# Designing a minibinder against a Mov34/MPN/PAD-1 family protein

The target is a Mov34/MPN/PAD-1 family protein from Alkalibacillus, possibly a single domain of it.

Target sequence: MDKSRLVLPERIVKDMVKLAKTELPNECCGVLSGTNLQVTTFWPLVNEAQSPLYYKVSLNEYLKVKDEISRKGEQLIATFHSHPKTRAIPSYTDRFNHPDQTILMLILSLKVTPPELKGYYIEDVHSYVPYPIVINSQ

Starting binder sequence: MSKKEEAKKLLVDLRELLIAMYFVQNEPNPTENDEPPSNPEALKLWKKQKKYITKIAKLLVGEKKVEKYKKKRSVNASKALRKELQ

Co-folded model of the target and the binder:
Amino acid sequence: MDKSRLVLPERIVKDMVKLAKTELPNECCGVLSGTNLQVTTFWPLVNEAQSPLYYKVSLNEYLKVKDEISRKGEQLIATFHSHPKTRAIPSYTDRFNHPDQTILMLILSLKVTPPELKGYYIEDVHSYVPYPIVINSQ
Amino acid sequence: MSKKEEAKKLLVDLRELLIAMYFVQNEPNPTENDEPPSNPEALKLWKKQKKYITKIAKLLVGEKKVEKYKKKRSVNASKALRKELQ
Repeated sequence: MDKSRLVLPERIVKDMVKLAKTELPNECCGVLSGTNLQVTTFWPLVNEAQSPLYYKVSLNEYLKVKDEISRKGEQLIATFHSHPKTRAIPSYTDRFNHPDQTILMLILSLKVTPPELKGYYIEDVHSYVPYPIVINSQ
Repeated sequence: MSKKEEAKKLLVDLRELLIAMYFVQNEPNPTENDEPPSNPEALKLWKKQKKYITKIAKLLVGEKKVEKYKKKRSVNASKALRKELQ
């Protein structure tokens, strides 16, 4: 909860940045899985919207990833998407569409150099707070 | 299985549906209204999650109070139903 921190391997941060840059000018997206707020796996998803402003993923692609997460004995910890041209702050749309309080939202902004990565707890469309991220050397 | 334990299991399924809807919906300009989406994949999921909300509400608060949960946006209904469990 408030005292907990999301632990994120540095290798995954590098993969997220690489994906975000590769997909420019469009948003990239994906999910993070693991156990007990320890992220172990990053799952890139294809943004079928082809938009710099929002993302859309096919149901079949999401279901494949969901099955793989389950097969690894992991749980979904966070959603991830990039902001090519805006800060790492959840938009109204991001907050409105957020699926559940038990899932964190990670946003990587390419507006600034170096890229800015932020995590958020989304309580509802009107209420969100920064969530601490610890990046370890793994 | 007790009504609360069954409701807990259904809430897990509902959470999975909400996450799937999050990725499938194309919602650049969302509204606060609970309206069925036009995207066929999203509509299918939307209908399914409403059935889960209905069943969970019947288990936790009884048939007479179901309509207030069905009228809520699905994320809000899920949140309210989890509060019924503590």

All structures and binding outcomes here are predictions drawn from computer models, not measurements.

## Helix 1 and the binder's loops

Problem: The starting binder is the first template, the design each variant is compared with. What does Y22N, in its helix 1, do?

Solution: Predicted affinity decreases sharply. Y22 hydrogen-bonds to target Y55 and lies against Y55, N97, H98 and P99. Asparagine is probably too small to replace the ring, though the variant cannot be placed reliably enough to tell.

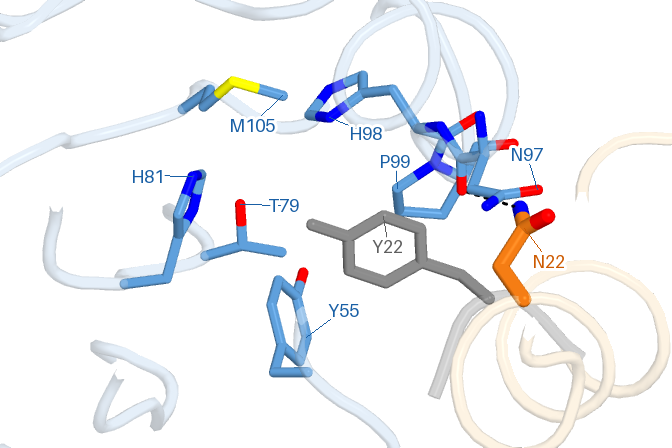
Y22N near target Y55, N97, H98 and P99, with the old side chain gray, the new one orange and target residues blue. The close-ups each come from a single predicted structure, whose polar contacts are dashed; the text goes by what most predictions agree on, which may be fewer bonds.

Problem: What follows from reversing a charge in a binder loop with R73E?

Solution: The variant underperforms badly in silico. R73 rests against target F96 and hydrogen-bonds to its backbone. Glutamate's side chain cannot donate such a bond, a plausible cause, although the variant's binding mode is uncertain.

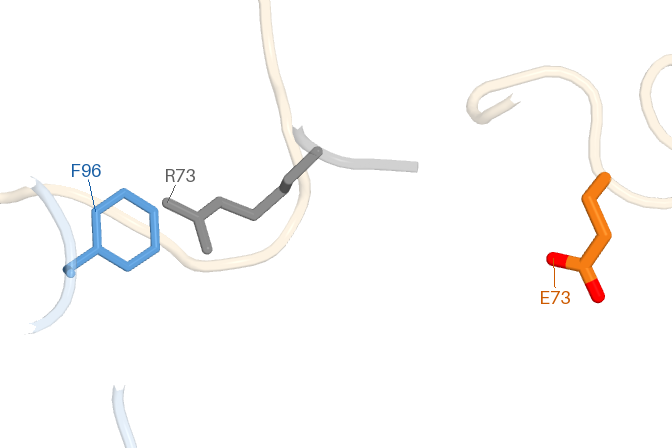
R73E beside target F96, overlaid on the template's pose.

Problem: How does the binder respond to F23Y, which adds a hydroxyl in helix 1?

Solution: F23Y is predicted to destabilize the complex severely. F23 nestles among target V31, L45, Y55, V57 and Y62, and forms a backbone-to-backbone hydrogen bond with V57. No trustworthy arrangement emerges for tyrosine, perhaps because this hydrophobic pocket cannot accommodate a hydroxyl.

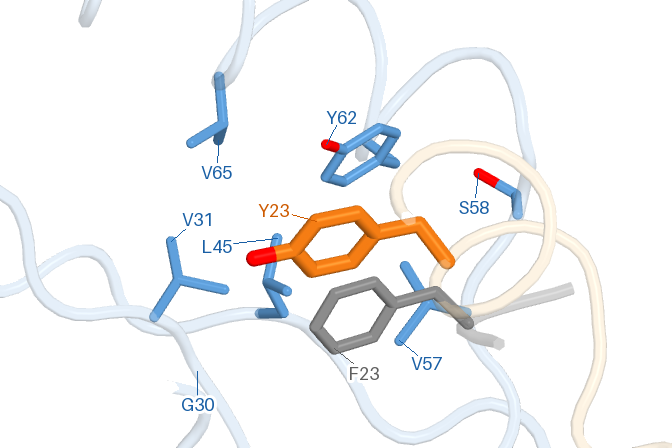
F23Y among target V31, L45, V57 and Y62, overlaid on the template's pose.

Problem: What about L18V, also in the binder's helix 1?

Solution: Predicted affinity decreases steeply, and the model finds no dependable placement. L18 only grazes target P99, so its contacts do not explain the loss. Valine, shorter and less suited to helices, may disturb the binder's own fold.

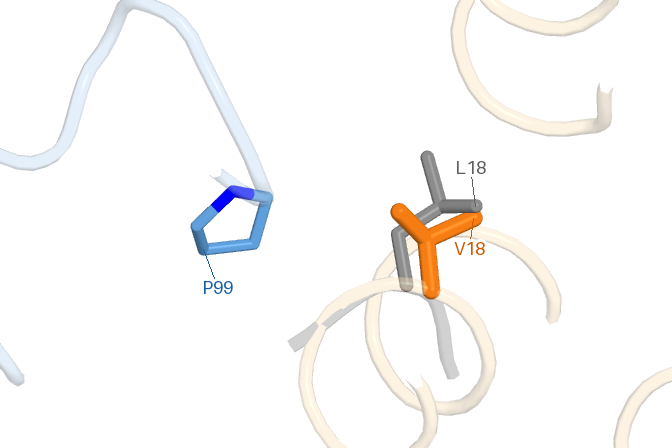
L18V near target P99.

Problem: E32D shortens an acidic side chain in a binder loop. What happens?

Solution: The variant heavily underperforms in silico. E32 hydrogen-bonds to target Y92. Aspartate might fall short of it or reshape the loop, but the modelled complex is too uncertain to say.

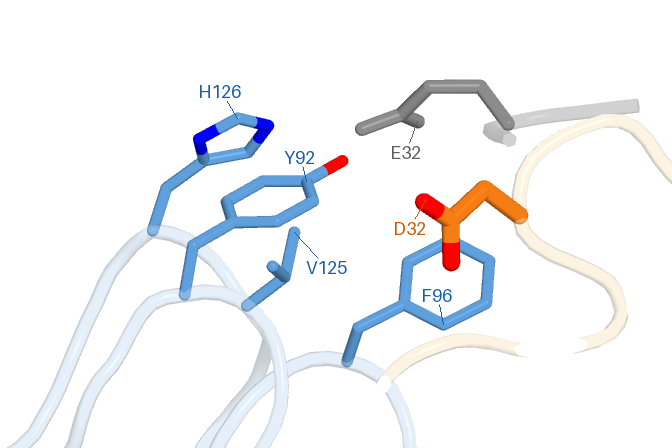
E32D near target Y92 and F96, overlaid on the template's pose.

Problem: How does K72L, which makes a binder loop position hydrophobic, fare?

Solution: It is predicted to stabilize the complex and becomes the template. Neither lysine nor leucine consistently reaches the target, but binder E32 gains contact with target F96. The benefit is presumably indirect, perhaps through the shape of the loop.

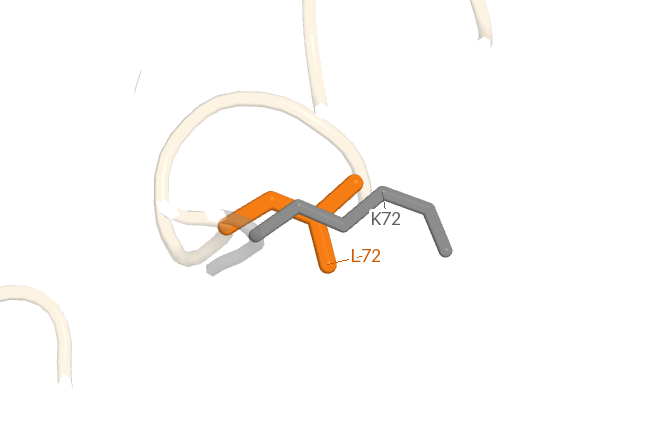
K72L, with no target residue near enough to show.

## From position 22 to the rim of the interface

Problem: What does the next round's Y22H do in the binder's helix 1?

Solution: Predicted affinity increases, and H22 joins L72 in the template. Histidine keeps the hydrogen bond to target Y55 and the contacts with Y55 and P99. It gives up tyrosine's contacts with T79 and H98 but bonds to the backbone of N97.

Binder N26 also gains hydrogen bonds to target N97 and the Y55 backbone, while binder L45 loses touch with target L59. A compact polar ring may offer both the packing that asparagine lacks and a better hydrogen-bonding geometry than tyrosine.

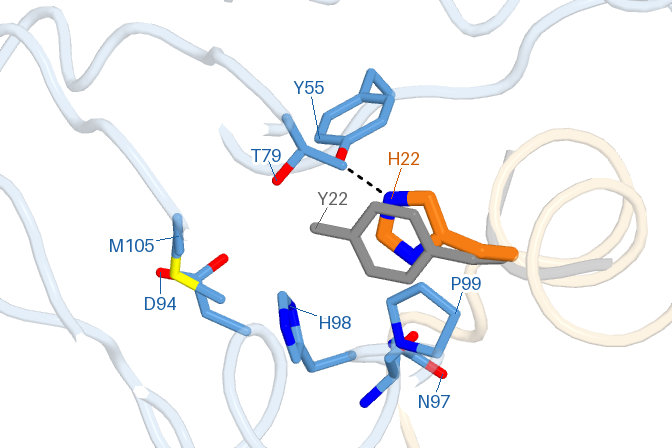
Y22H among target Y55, T79, N97, H98 and P99.

Problem: What is the effect of E41D in the binder's helix 2?

Solution: Predicted affinity is essentially unchanged, so the template stays. Glutamate just brushes target L59, whereas aspartate sits more firmly against it. An acid probably gains little from meeting a leucine.

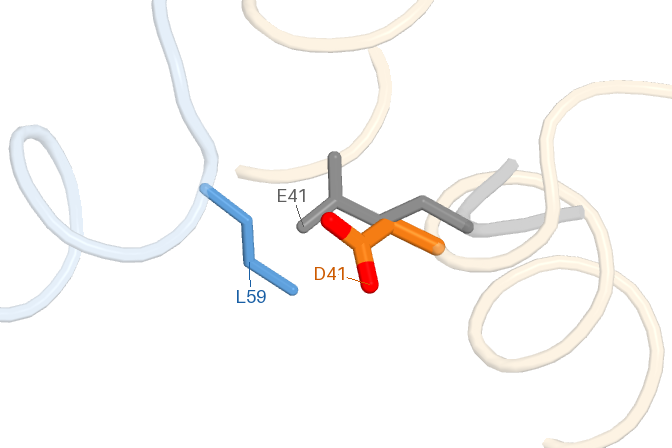
E41D beside target L59.

Problem: How do two binder loop substitutions, N33T/N39D, perform together?

Solution: The pair matches the template in silico and is not kept. Position 33 has no lasting target contact with either residue. D39 comes marginally within reach of target K56, which N39 does not, while binder N26 loses its bond to the target's Y55 backbone.

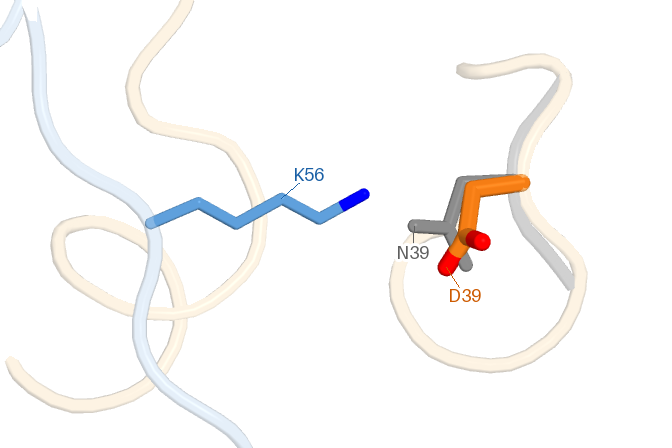
N39D near target K56.

Problem: What comes of E27D in the loop after the binder's helix 1?

Solution: The complex is predicted to be about as stable as before, and E27 stays. Both acids hydrogen-bond to target N97 through their backbone, which may be why length matters little. Binder P28 loses a backbone bond to target T93 at no evident cost.

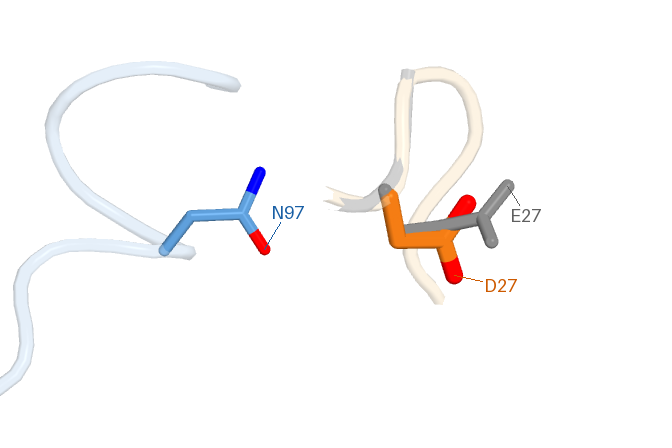
E27D beside target N97.

Problem: R15K swaps one basic residue for another in the binder's helix 1. What results?

Solution: Predicted affinity holds level, and the template keeps arginine. Lysine preserves the contacts with target D100 and I103 and the hydrogen bond to T102, but not the salt bridge to D100. That bridge seems dispensable while the rest remains.

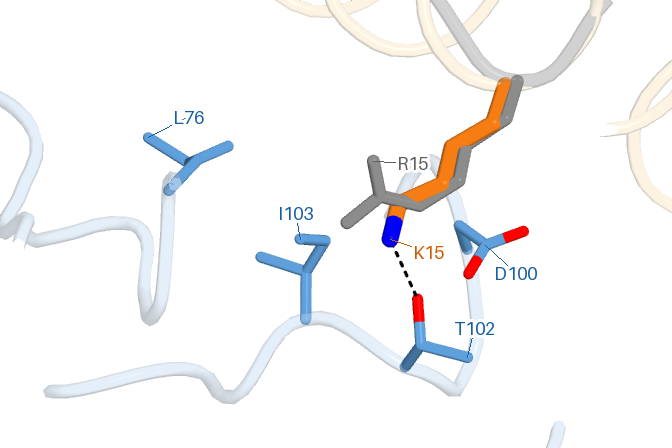
R15K near target D100, T102 and I103.

Problem: And the neighboring binder substitution, E16D?

Solution: It performs on a par with the template in silico and is left out. Either acid lies against target K66, so this contact appears to tolerate both lengths.

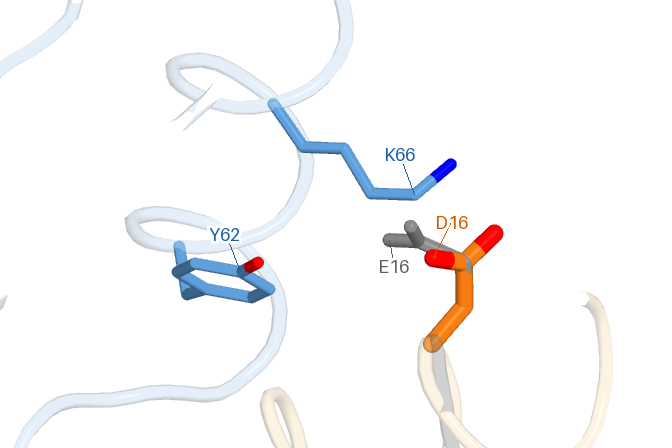
E16D near target Y62 and K66.

Problem: What happens when E41Y puts an aromatic ring on the binder's helix 2?

Solution: E41Y is predicted to destabilize the complex. Tyrosine does not keep even glutamate's faint contact with target L59. Elsewhere, binder K79 meets target E123 and binder R82 forms a salt bridge with target D100, yet these do not compensate. The contacts leave the cause unclear.

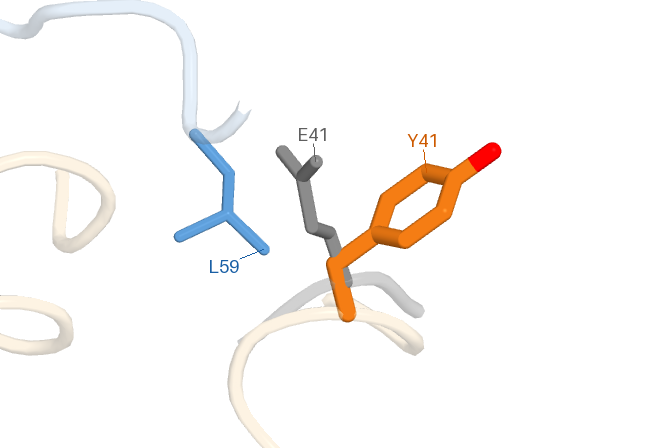
E41Y near target L59.

Problem: How does the binder fare with P30L/E41D, changing the loop and helix 2 at once?

Solution: The pair outperforms the template in silico, and both substitutions are carried forward. P30 touches target Y92 and F96, whereas L30 touches only F96, and D41 again settles against target L59. Binder H22, E27 and L45 gain contacts with target N97, K56 and L59, respectively. Binder N26 loses packing with target N97, and binder P28 and E32 lose their bonds to target T93 and Y92.

Since E41D alone is neutral on the same template, P30L probably matters, by itself or in combination. Leucine may suit the aromatic face of F96, or removing proline may let the loop resettle.

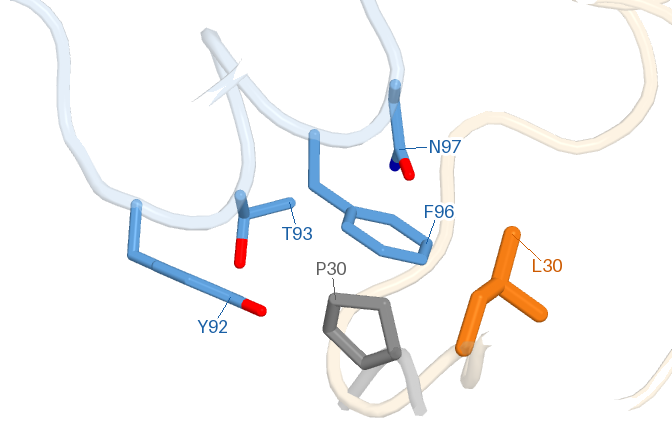
P30L near target Y92, T93, F96 and N97.

## The contact face of helix 1

Problem: What does F23H do in the binder's helix 1?

Solution: Predicted affinity decreases greatly. Histidine retains the backbone bond to target V57 and contacts with V31, V57 and Y62, but loses target L45, Y55 and T79. Binder N26 also loses its bond to the target's Y55 backbone, and binder E27 its contact with target K56. Together with F23Y, this suggests that the pocket favors a fully nonpolar ring.

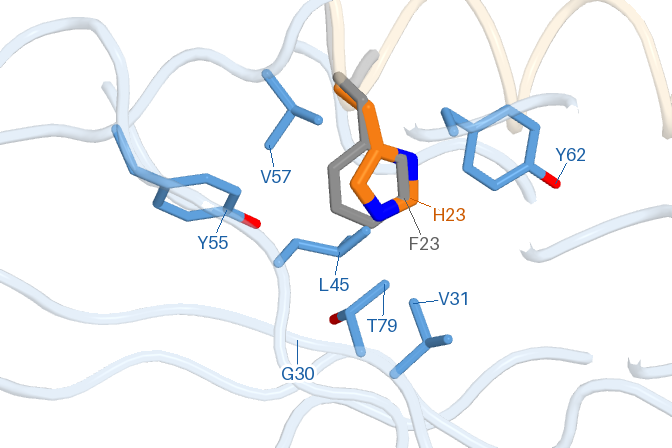
F23H among target V31, L45, Y55, V57, Y62 and T79.

Problem: How does a small hydrophobic residue fare at binder position 15, in R15V?

Solution: R15V is predicted to destabilize the complex markedly. Valine keeps none of arginine's interactions with target D100, T102 and I103. Because lysine is tolerated, a long basic side chain seems to be what this site needs.

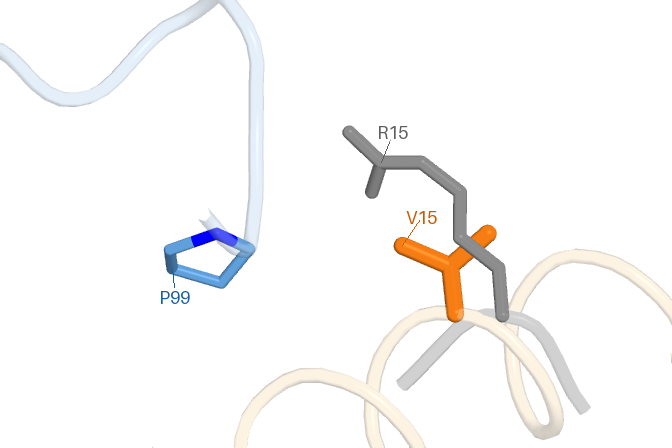
R15V near target P99, with the template overlaid on the variant's pose.

Problem: What is the result of trimming the binder's helix 1 with V24A?

Solution: The variant underperforms by a wide margin in silico. Valine sits against target L59, whereas alanine only skims K56, V57 and L59. Other contacts shift: binder L30 gains target Y92 and T93, binder E27 and E32 lose target K56 and F96, and binder K79 trades its bond to the target's E123 backbone for a salt bridge. Lost hydrophobic packing at L59 is the likeliest cause.

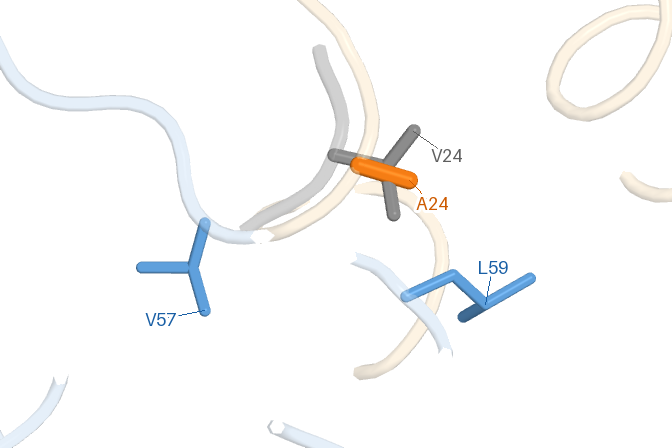
V24A near target V57 and L59.

## The whole interface

The best design carries Y22H/P30L/E41D/K72L and far outperforms the starting binder in silico, with a confidently modelled interface.

Final binder sequence: MSKKEEAKKLLVDLRELLIAMHFVQNEPNLTENDEPPSNPDALKLWKKQKKYITKIAKLLVGEKKVEKYKKLRSVNASKALRKELQ

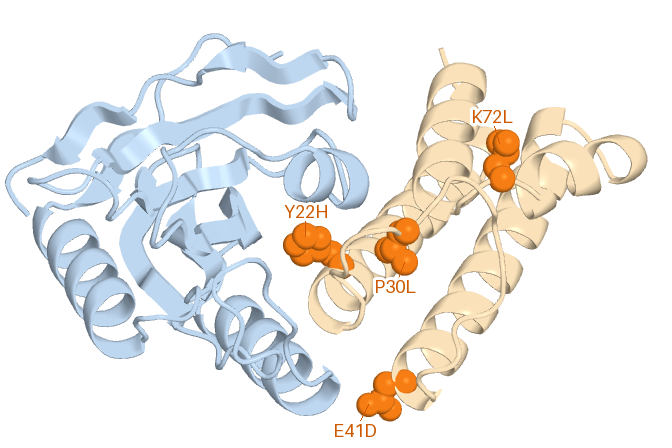
The final complex, with the target pale blue, the binder pale orange and side chains that differ from the start as orange spheres.

The predictions favor a binder anchored by helix 1. They call for phenylalanine at 23, in the pocket around target V31, V57 and Y62, and valine over alanine at 24, against target L59. Position 22 does best with a polar ring, histidine, linking target Y55 and N97. Position 15 favors arginine or lysine reaching target D100, T102 and I103. Binder I19 and A20 add hydrophobic contact with target Y62, though neither is varied.

Around target F96, the models favor arginine at binder position 73, glutamate at 32 and, alongside D41, leucine at 30. Leucine is also preferred at 18 and 72, apparently for indirect reasons. Positions 16, 27 and 41 accept either acid.

The predictions argue against polar groups at 23, short side chains at 15, 18, 22, 24 and 32, a reversed charge at 73 and tyrosine at 41.